Target, a YjcQ family protein from Negativicutes (possibly one domain of it): MDNFKIIYKILKVFEKNLDVEEPDWEDLTPKKLNISEVLWQNLIQMLIKAGYIDGIKITSTATGTYLTPINPQITLQGLQYLEENSMMRKAYRLAKGIKDITPGI

Starting nanobody (VHH): QVQLQESGGGLVQAGGSLRLSCAASGIILRLSAIAWYRQTPGKQRERIAIITIFGEIDYVDSVKGRFTISRDDAKNTMYLQMNSLIPEDTAVYYCNLVRRRRSRAEEFWGRGTQVTVSS

Predicted structure:
Amino acid sequence: MDNFKIIYKILKVFEKNLDVEEPDWEDLTPKKLNISEVLWQNLIQMLIKAGYIDGIKITSTATGTYLTPINPQITLQGLQYLEENSMMRKAYRLAKGIKDITPGI
Amino acid sequence: QVQLQESGGGLVQAGGSLRLSCAASGIILRLSAIAWYRQTPGKQRERIAIITIFGEIDYVDSVKGRFTISRDDAKNTMYLQMNSLIPEDTAVYYCNLVRRRRSRAEEFWGRGTQVTVSS
């Protein structure tokens, strides 16, 4: 399991929903990402605390930790991460001589 | 017009099971936060189970392990499976749906269904 590949997918879902009146978060669910609920919760909290996504409140209670969506969205830092990863992948393809007909991530 | 239609309530003996259903029309459950609440006379409604817009599921302690919230996207229907019922579970149960738009939320309620647990 590559946790950074999953993080990239998560950020892409948030980016997709930037220009959507009724956001569809189906691609963000643990089932759709094919990961456990525990890993999913940890990755979402990690992204919030690192400043890559925002608009989600983290509340810790006696019954557990809750994520309350206020206005979920990707931050500028999250967008920069996506851009840097796209540039790195493009540079790798050029260095290996791979044709530009290969679909991106 | 958004409509929520609850069913499956009734009288059941302690230790028994019930499955509540809430069929939605005019709104897509998959795009919404969905929840079950219950209310006993003289008390405020209590949220007992939720599925968030991110698919995260949570329960209050008093029902954890006994109740299961779920949804069927194809039928646009949510469910509450209630096992190991006790008399303290007697209440009116409501389905609740919150649709989040950019920077705002709309909330919808069912009319409620009575669940009575006898000892």

The site combined a hydrophobic patch (target Trp25, Leu28, Trp40, Ile56, Pro69 and Pro72), a strand carrying Tyr66 and Leu67, and an acidic loop containing Glu21, Glu22 and Asp24. The binder's CDR2 covered the patch and strand, while CDR1 and an arginine-rich CDR3 met the loop. Numbering is sequential along each chain, rather than by an antibody scheme. All structures and outcomes here are model predictions, plausible but never checked by experiment. Each step edited the best binder so far, called the parent.

Step 1 paired p.Ile53Met with p.Tyr59Ile. Binder Ile53 had rested on target Trp25 and Pro69, while Tyr59 had no consistent partner. The variant was far less likely to bind, by the model, and the parent stayed. No reliable pose emerged, so the contacts could not show which edit was responsible.

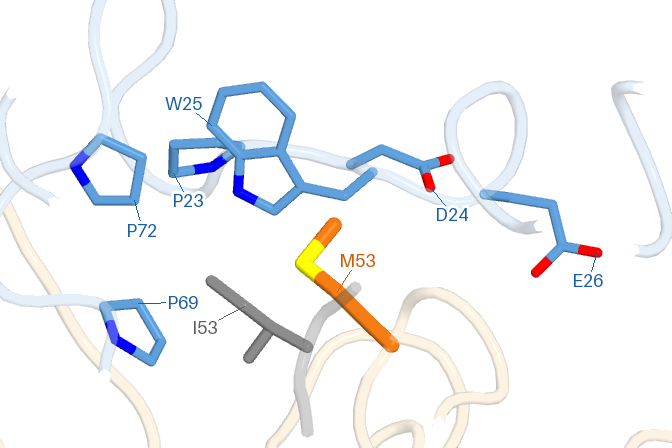
The p.Ile53Met edit overlaid on the parent's pose near target Trp25 and Pro69, with the old side chain gray, the new one orange and target residues blue. The close-ups each come from a single predicted structure, whose polar contacts are dashed; the discussion ignores those that don't recur across predictions.

Step 2 combined p.Ala33Asp and p.Glu56Gln. Binder Ala33 had made no lasting contact, and Glu56 had lain against target Trp40 and hydrogen-bonded to Gln41. This design was expected to be a stronger binder and became the parent. Asp33 only grazed target Pro69, while Gln56 hydrogen-bonded to the backbone of target Leu67. An amide can donate hydrogen bonds and avoids placing charge beside a hydrophobic patch, which may have helped, though neither edit was tested alone.

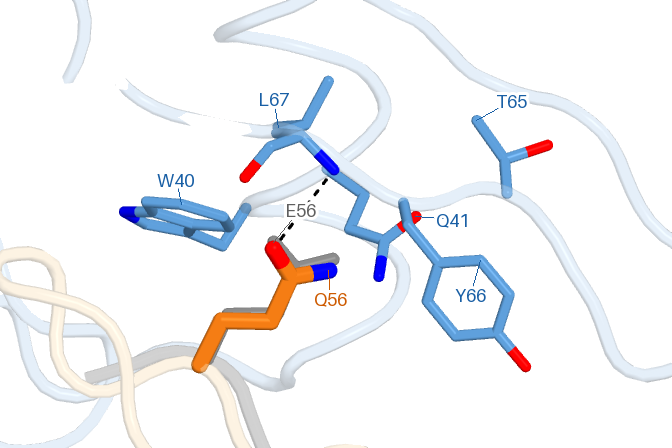
The p.Glu56Gln edit with target Trp40, Gln41 and Leu67.

Step 3 tried p.Asp33Tyr and p.Arg102Leu. Binder Asp33 had been marginal to the interface. Arg102 had hydrogen-bonded to target Asn71 and the backbones of Asn17, Glu21 and Pro72, and packed against Glu21 and Pro23. The model made this variant less likely to bind, and it was dropped. Tyr33 found no stable partner, Leu102 merely leaned on target Glu21, and binder Arg100 lost its hold on target Pro69. Leucine's side chain cannot donate hydrogen bonds, a probable cost, although Tyr33 may have contributed.

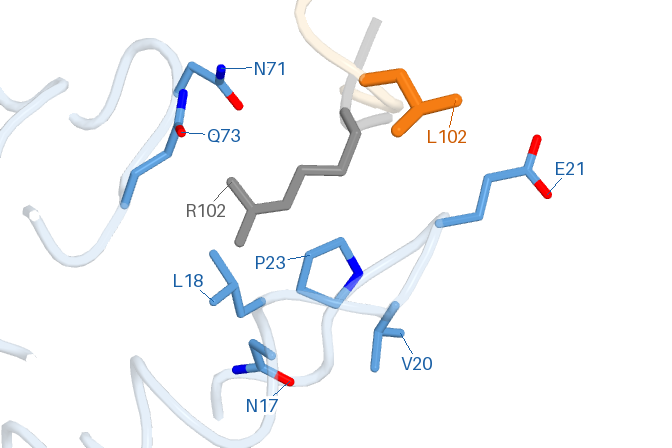
The p.Arg102Leu edit among target Asn17, Glu21, Pro23 and Asn71.

Step 4 was p.Arg101Leu alone, at a binder residue that had packed against target Glu21. It was expected to bind about as well as the parent, which was retained. Leu101 touched both Glu21 and Glu22 of the target. Despite the acidic surroundings, the arginine's aliphatic stem apparently did a job that leucine could also do.

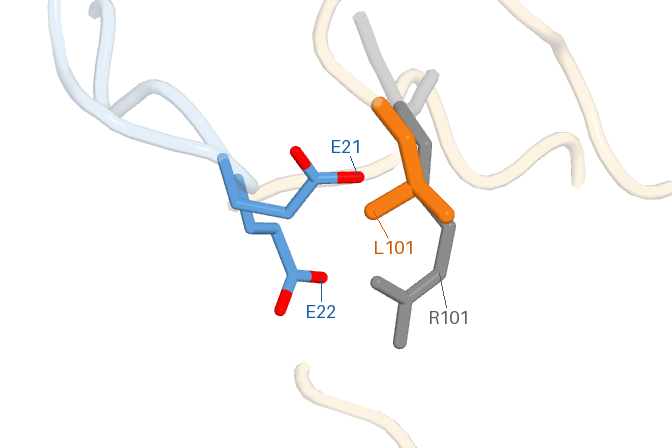
The p.Arg101Leu edit beside target Glu21 and Glu22.

Step 5 introduced p.Phe54Tyr and p.Asp58Val. Binder Phe54 had reached across the whole hydrophobic patch, and Asp58 had both packed against and hydrogen-bonded to target Tyr66. A much weaker binder was expected, so neither edit was kept. Tyr54 no longer reached target Ile56 or Pro72, and Val58 stayed on Tyr66 without the hydrogen bond. Fitting a hydroxyl into a nonpolar pocket was plausibly costly, but the pairing left the blame uncertain.

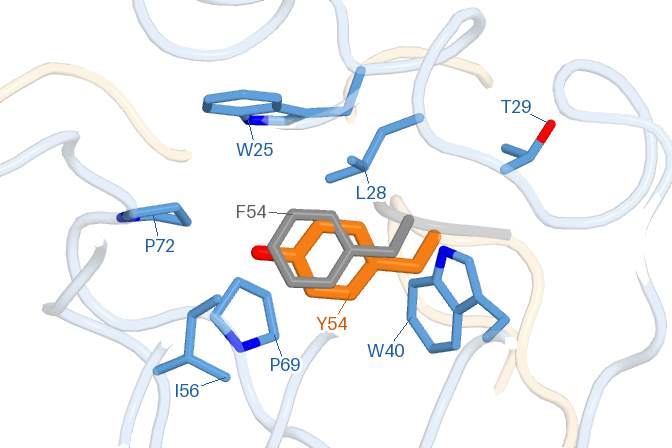
The p.Phe54Tyr edit amid target Trp25, Leu28, Trp40, Ile56, Pro69 and Pro72.

Step 6 made p.Thr52Asn and p.Ile53Val. Both binder residues had touched target Pro69, and Ile53 had also met Trp25. By the model, binding was about as likely as before, and the parent remained. Asn52 added a hydrogen bond to the backbone of target Leu67, Val53 preserved the isoleucine's partners, and binder Ile50 and Gln56 picked up target Tyr66. A gain from the amide may have been offset by the smaller valine, or both edits may have mattered little.

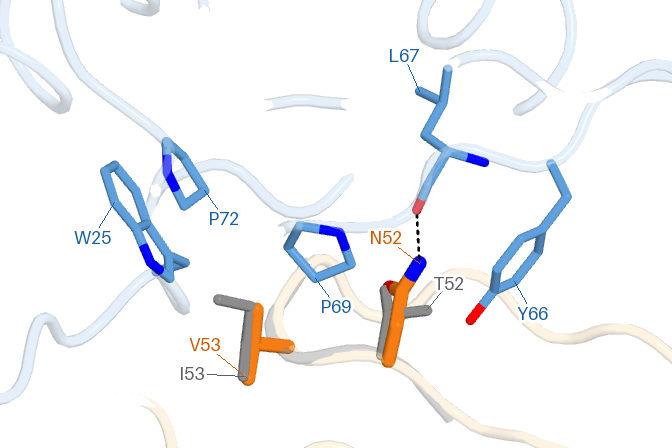
The p.Ile53Val and p.Thr52Asn edits near target Trp25, Tyr66, Leu67 and Pro69.

Step 7 tested p.Leu31Trp, where the binder's leucine had sat against target Glu22 and Asp24. The result was expected to be a far weaker binder and was discarded. Trp31 touched and hydrogen-bonded to Asp24 but lost Glu22, and binder Arg102 stopped packing against target Glu21. The indole was probably too bulky for this spot on the acidic loop, and its new hydrogen bond did not compensate.

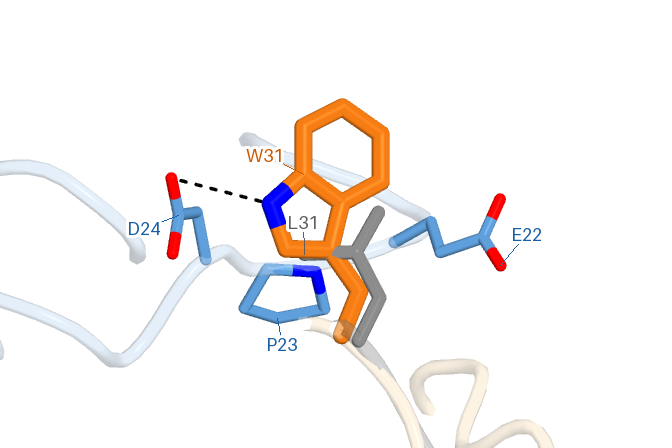
The p.Leu31Trp edit next to target Glu22, Pro23 and Asp24.

Step 8 brought p.Thr52Asn together with p.Arg104Gly. Binder Thr52 had lain on target Pro69, and Arg104 had no regular contact. This variant was more likely to bind, by the model, and took over as parent. Asn52 kept Pro69 and hydrogen-bonded to target Tyr66 and the Leu67 backbone, while Gly104 stayed clear of the target. The amide seemed suited to the exposed strand edge. However, Asn52 had brought no net gain alongside Val53, and glycine may have let CDR3 settle differently, so the credit stayed with the pair.

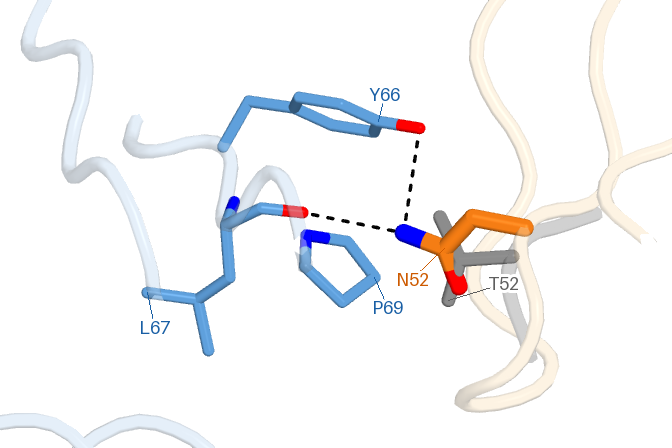
The p.Thr52Asn edit with target Tyr66, Leu67 and Pro69.

Step 9 joined p.Ile53Ser to p.Arg102Leu. Binder Ile53 had packed against target Trp25, Pro69 and Pro72, and Arg102 still had its hydrogen bonds to Asn17, Glu21, Asn71 and Pro72. The pair was expected to make a weaker binder, leaving the parent in place. Ser53 only brushed Trp25 and Pro69. Leu102 held on to Glu21, including the bond between backbones, but lost the other partners. Reduced hydrophobic cover and missing hydrogen bonds could each have hurt.

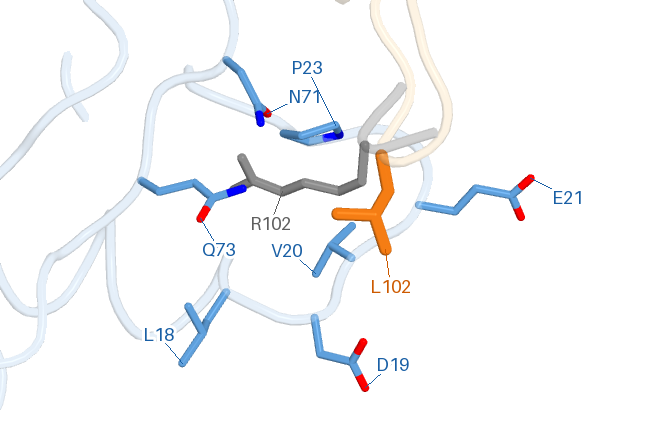
The p.Arg102Leu edit near target Val20, Glu21, Pro23 and Asn71.

Step 10 applied p.Arg101Leu to the current parent, whose Arg101 had touched target Glu21 and Glu22. The modelled likelihood of binding hardly moved, and the edit was not adopted. Leu101 met the same glutamates, again suggesting that positive charge was dispensable here.

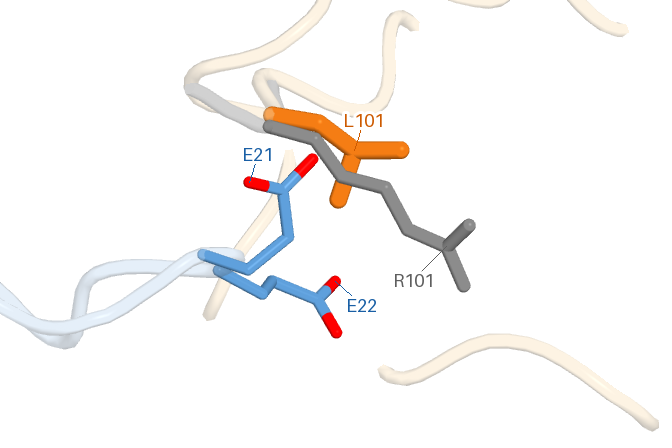
The p.Arg101Leu edit against target Glu21 and Glu22.

Step 11 combined p.Leu31Phe and p.Phe54Ile. Binder Leu31 had contacted target Glu22 and Asp24, and Phe54 had spanned the hydrophobic patch. Binding became less likely, by the model, and the parent stood. Phe31 kept the leucine's partners, but Ile54 lost target Ile56 and Pro72. Binder Arg99 gained a salt bridge to target Glu22, while binder Asp73 came near the like-charged target Glu26. Isoleucine probably underfilled the pocket, though extra bulk at 31 was also suspect after step 7.

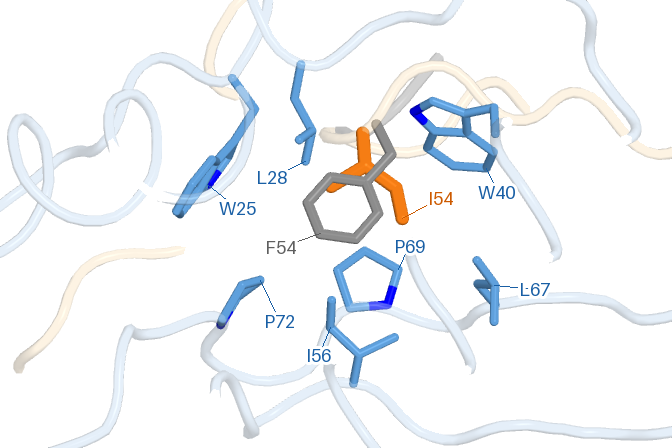
The p.Phe54Ile edit among target Trp25, Leu28, Trp40, Ile56, Pro69 and Pro72.

Step 12 was p.Asp58Leu, at a binder residue that had rested against target Tyr66. Neither a stronger nor a weaker binder was expected, so the parent kept its aspartate. Leu58 lay against the same tyrosine. The acid thus seemed unnecessary, which pointed toward Tyr54 as the likelier problem in step 5 without fully clearing Val58.

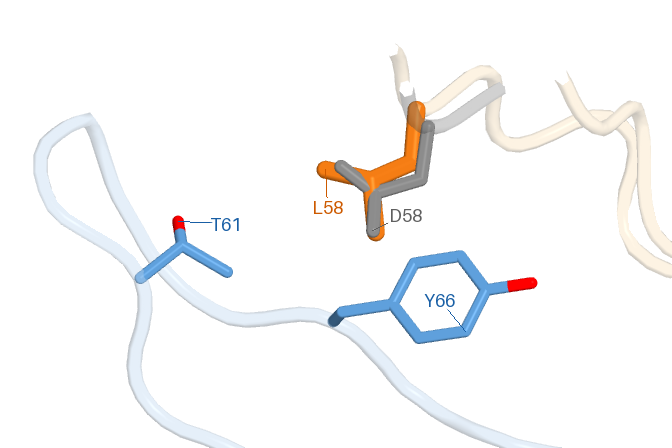
The p.Asp58Leu edit with target Thr61 and Tyr66.

Step 13 paired p.Asn52Pro with p.Phe54Leu. Binder Asn52 had hydrogen-bonded to target Tyr66 and Leu67 and touched Pro69, while Phe54 had filled the patch. The variant was expected to be a weaker binder and was set aside. Pro52 retained only Pro69, Leu54 lost target Trp25 and Ile56, and binder Gln56 came away from target Trp40. Proline has no hydrogen-bond donor and leucine covers less surface than a phenyl ring, so either could explain the loss.

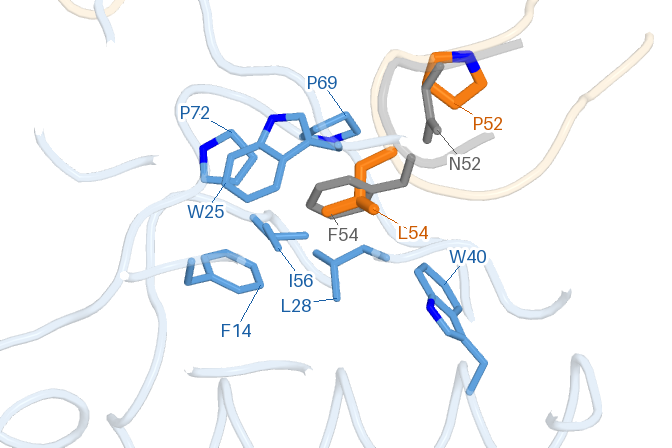
The p.Phe54Leu and p.Asn52Pro edits by target Trp25, Trp40, Ile56 and Pro69.

Step 14 made p.Gly55Ala, at a binder position with no persistent target contact. The model rated it more likely to bind, and it became the parent. Ala55 did not engage the target either, but neighboring Gln56 gained a hydrogen bond to target Gln41. Because alanine restricts the backbone more than glycine, it may have steadied CDR2 in a useful shape.

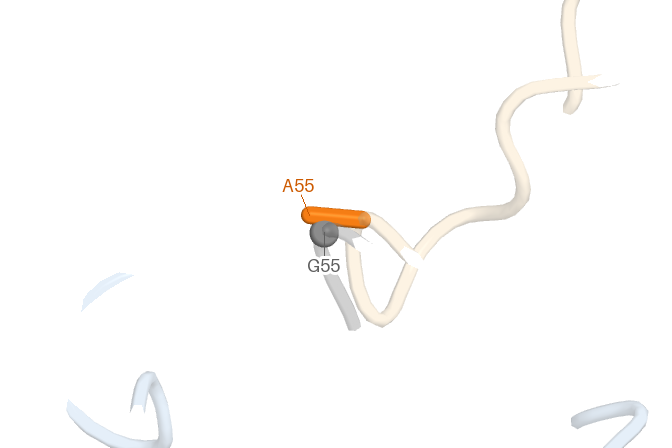
The p.Gly55Ala edit, with no target residue near enough to be drawn.

Step 15 tried p.Asp58Tyr, where the binder's aspartate had still been touching target Tyr66. The expected binding strength was essentially unchanged, as was the parent. Tyr58 packed against Tyr66 and hydrogen-bonded to the backbone of target Leu67, but binder Asn52 lost its bond to Tyr66. One interaction appeared to have been traded for another.

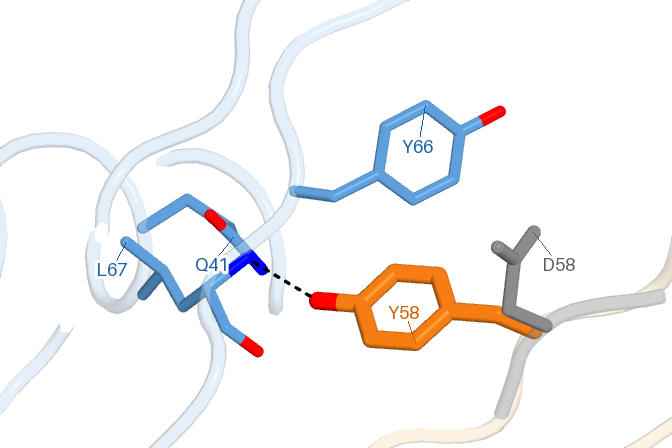
The p.Asp58Tyr edit near target Gln41, Tyr66 and Leu67.

Step 16 combined p.Leu29Ile and p.Arg101Leu. Binder Leu29 had no settled contact, and Arg101 had leaned on target Glu21. This variant was about as likely to bind as the parent, by the model, and was not carried forward. Ile29 remained off the interface and Leu101 touched target Glu21 and Glu22, consistent with tolerance at both positions.

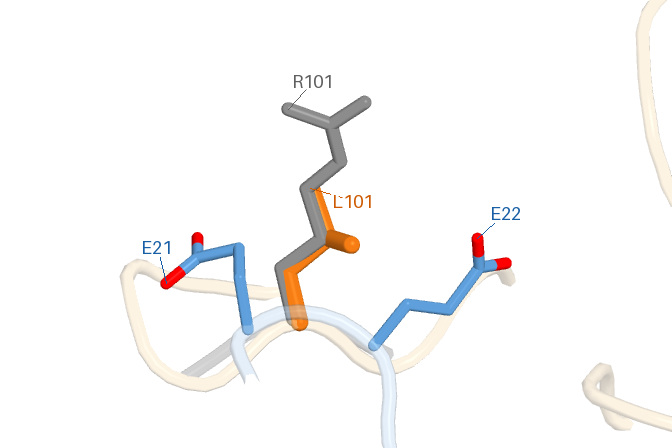
The p.Arg101Leu edit alongside target Glu21 and Glu22.

The best design overall came from step 14 and carried p.Ala33Asp, p.Thr52Asn, p.Gly55Ala, p.Glu56Gln and p.Arg104Gly. It was expected to be a far stronger binder than the starting nanobody, and its interface was modelled with confidence.

Its sequence: QVQLQESGGGLVQAGGSLRLSCAASGIILRLSDIAWYRQTPGKQRERIAIINIFAQIDYVDSVKGRFTISRDDAKNTMYLQMNSLIPEDTAVYYCNLVRRRRSGAEEFWGRGTQVTVSS

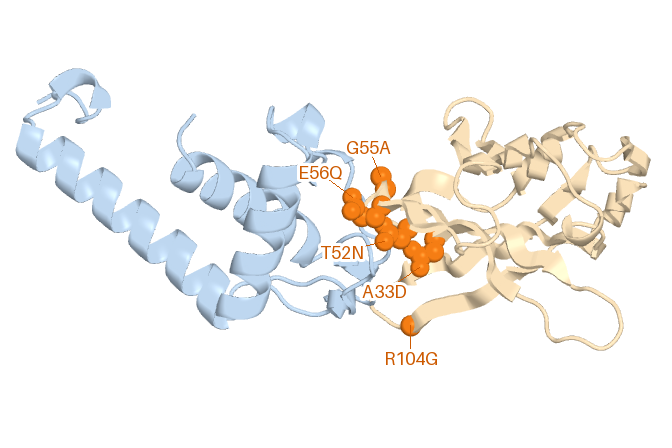
The whole final complex, with the target pale blue, the binder pale orange and side chains that differ from the start as orange spheres.

Against this target, the predictions favored a hydrophobic CDR2 tip flanked by neutral hydrogen-bonding residues. Binder Phe54 sat among target Phe14, Trp25, Leu28, Trp40, Ile56, Pro69 and Pro72, supported by a branched hydrophobic side chain at 53. Every replacement of Phe54 lost target Ile56 and belonged to a design predicted to be weaker, although each came with another edit. Around that tip, the preferred design used binder Asn52 for target Tyr66 and Leu67, Gln56 for target Trp40 and Gln41, and alanine rather than glycine at 55.

At the acidic loop, the predictions favored a modest aliphatic side chain at binder 31, with Arg30 forming salt bridges to target Asp24 and Glu26. They also favored Arg102, whose long reach and hydrogen-bond donors suited target Asn71 and nearby backbone carbonyls. Binder positions 58 and 101 tolerated the single edits tried, with no benefit. The clearest thing to avoid was tryptophan at 31. On the less direct evidence of paired edits, the predictions also argued against replacing Phe54 or Arg102, putting proline at 52 or serine at 53, and combining Met53 with Ile59.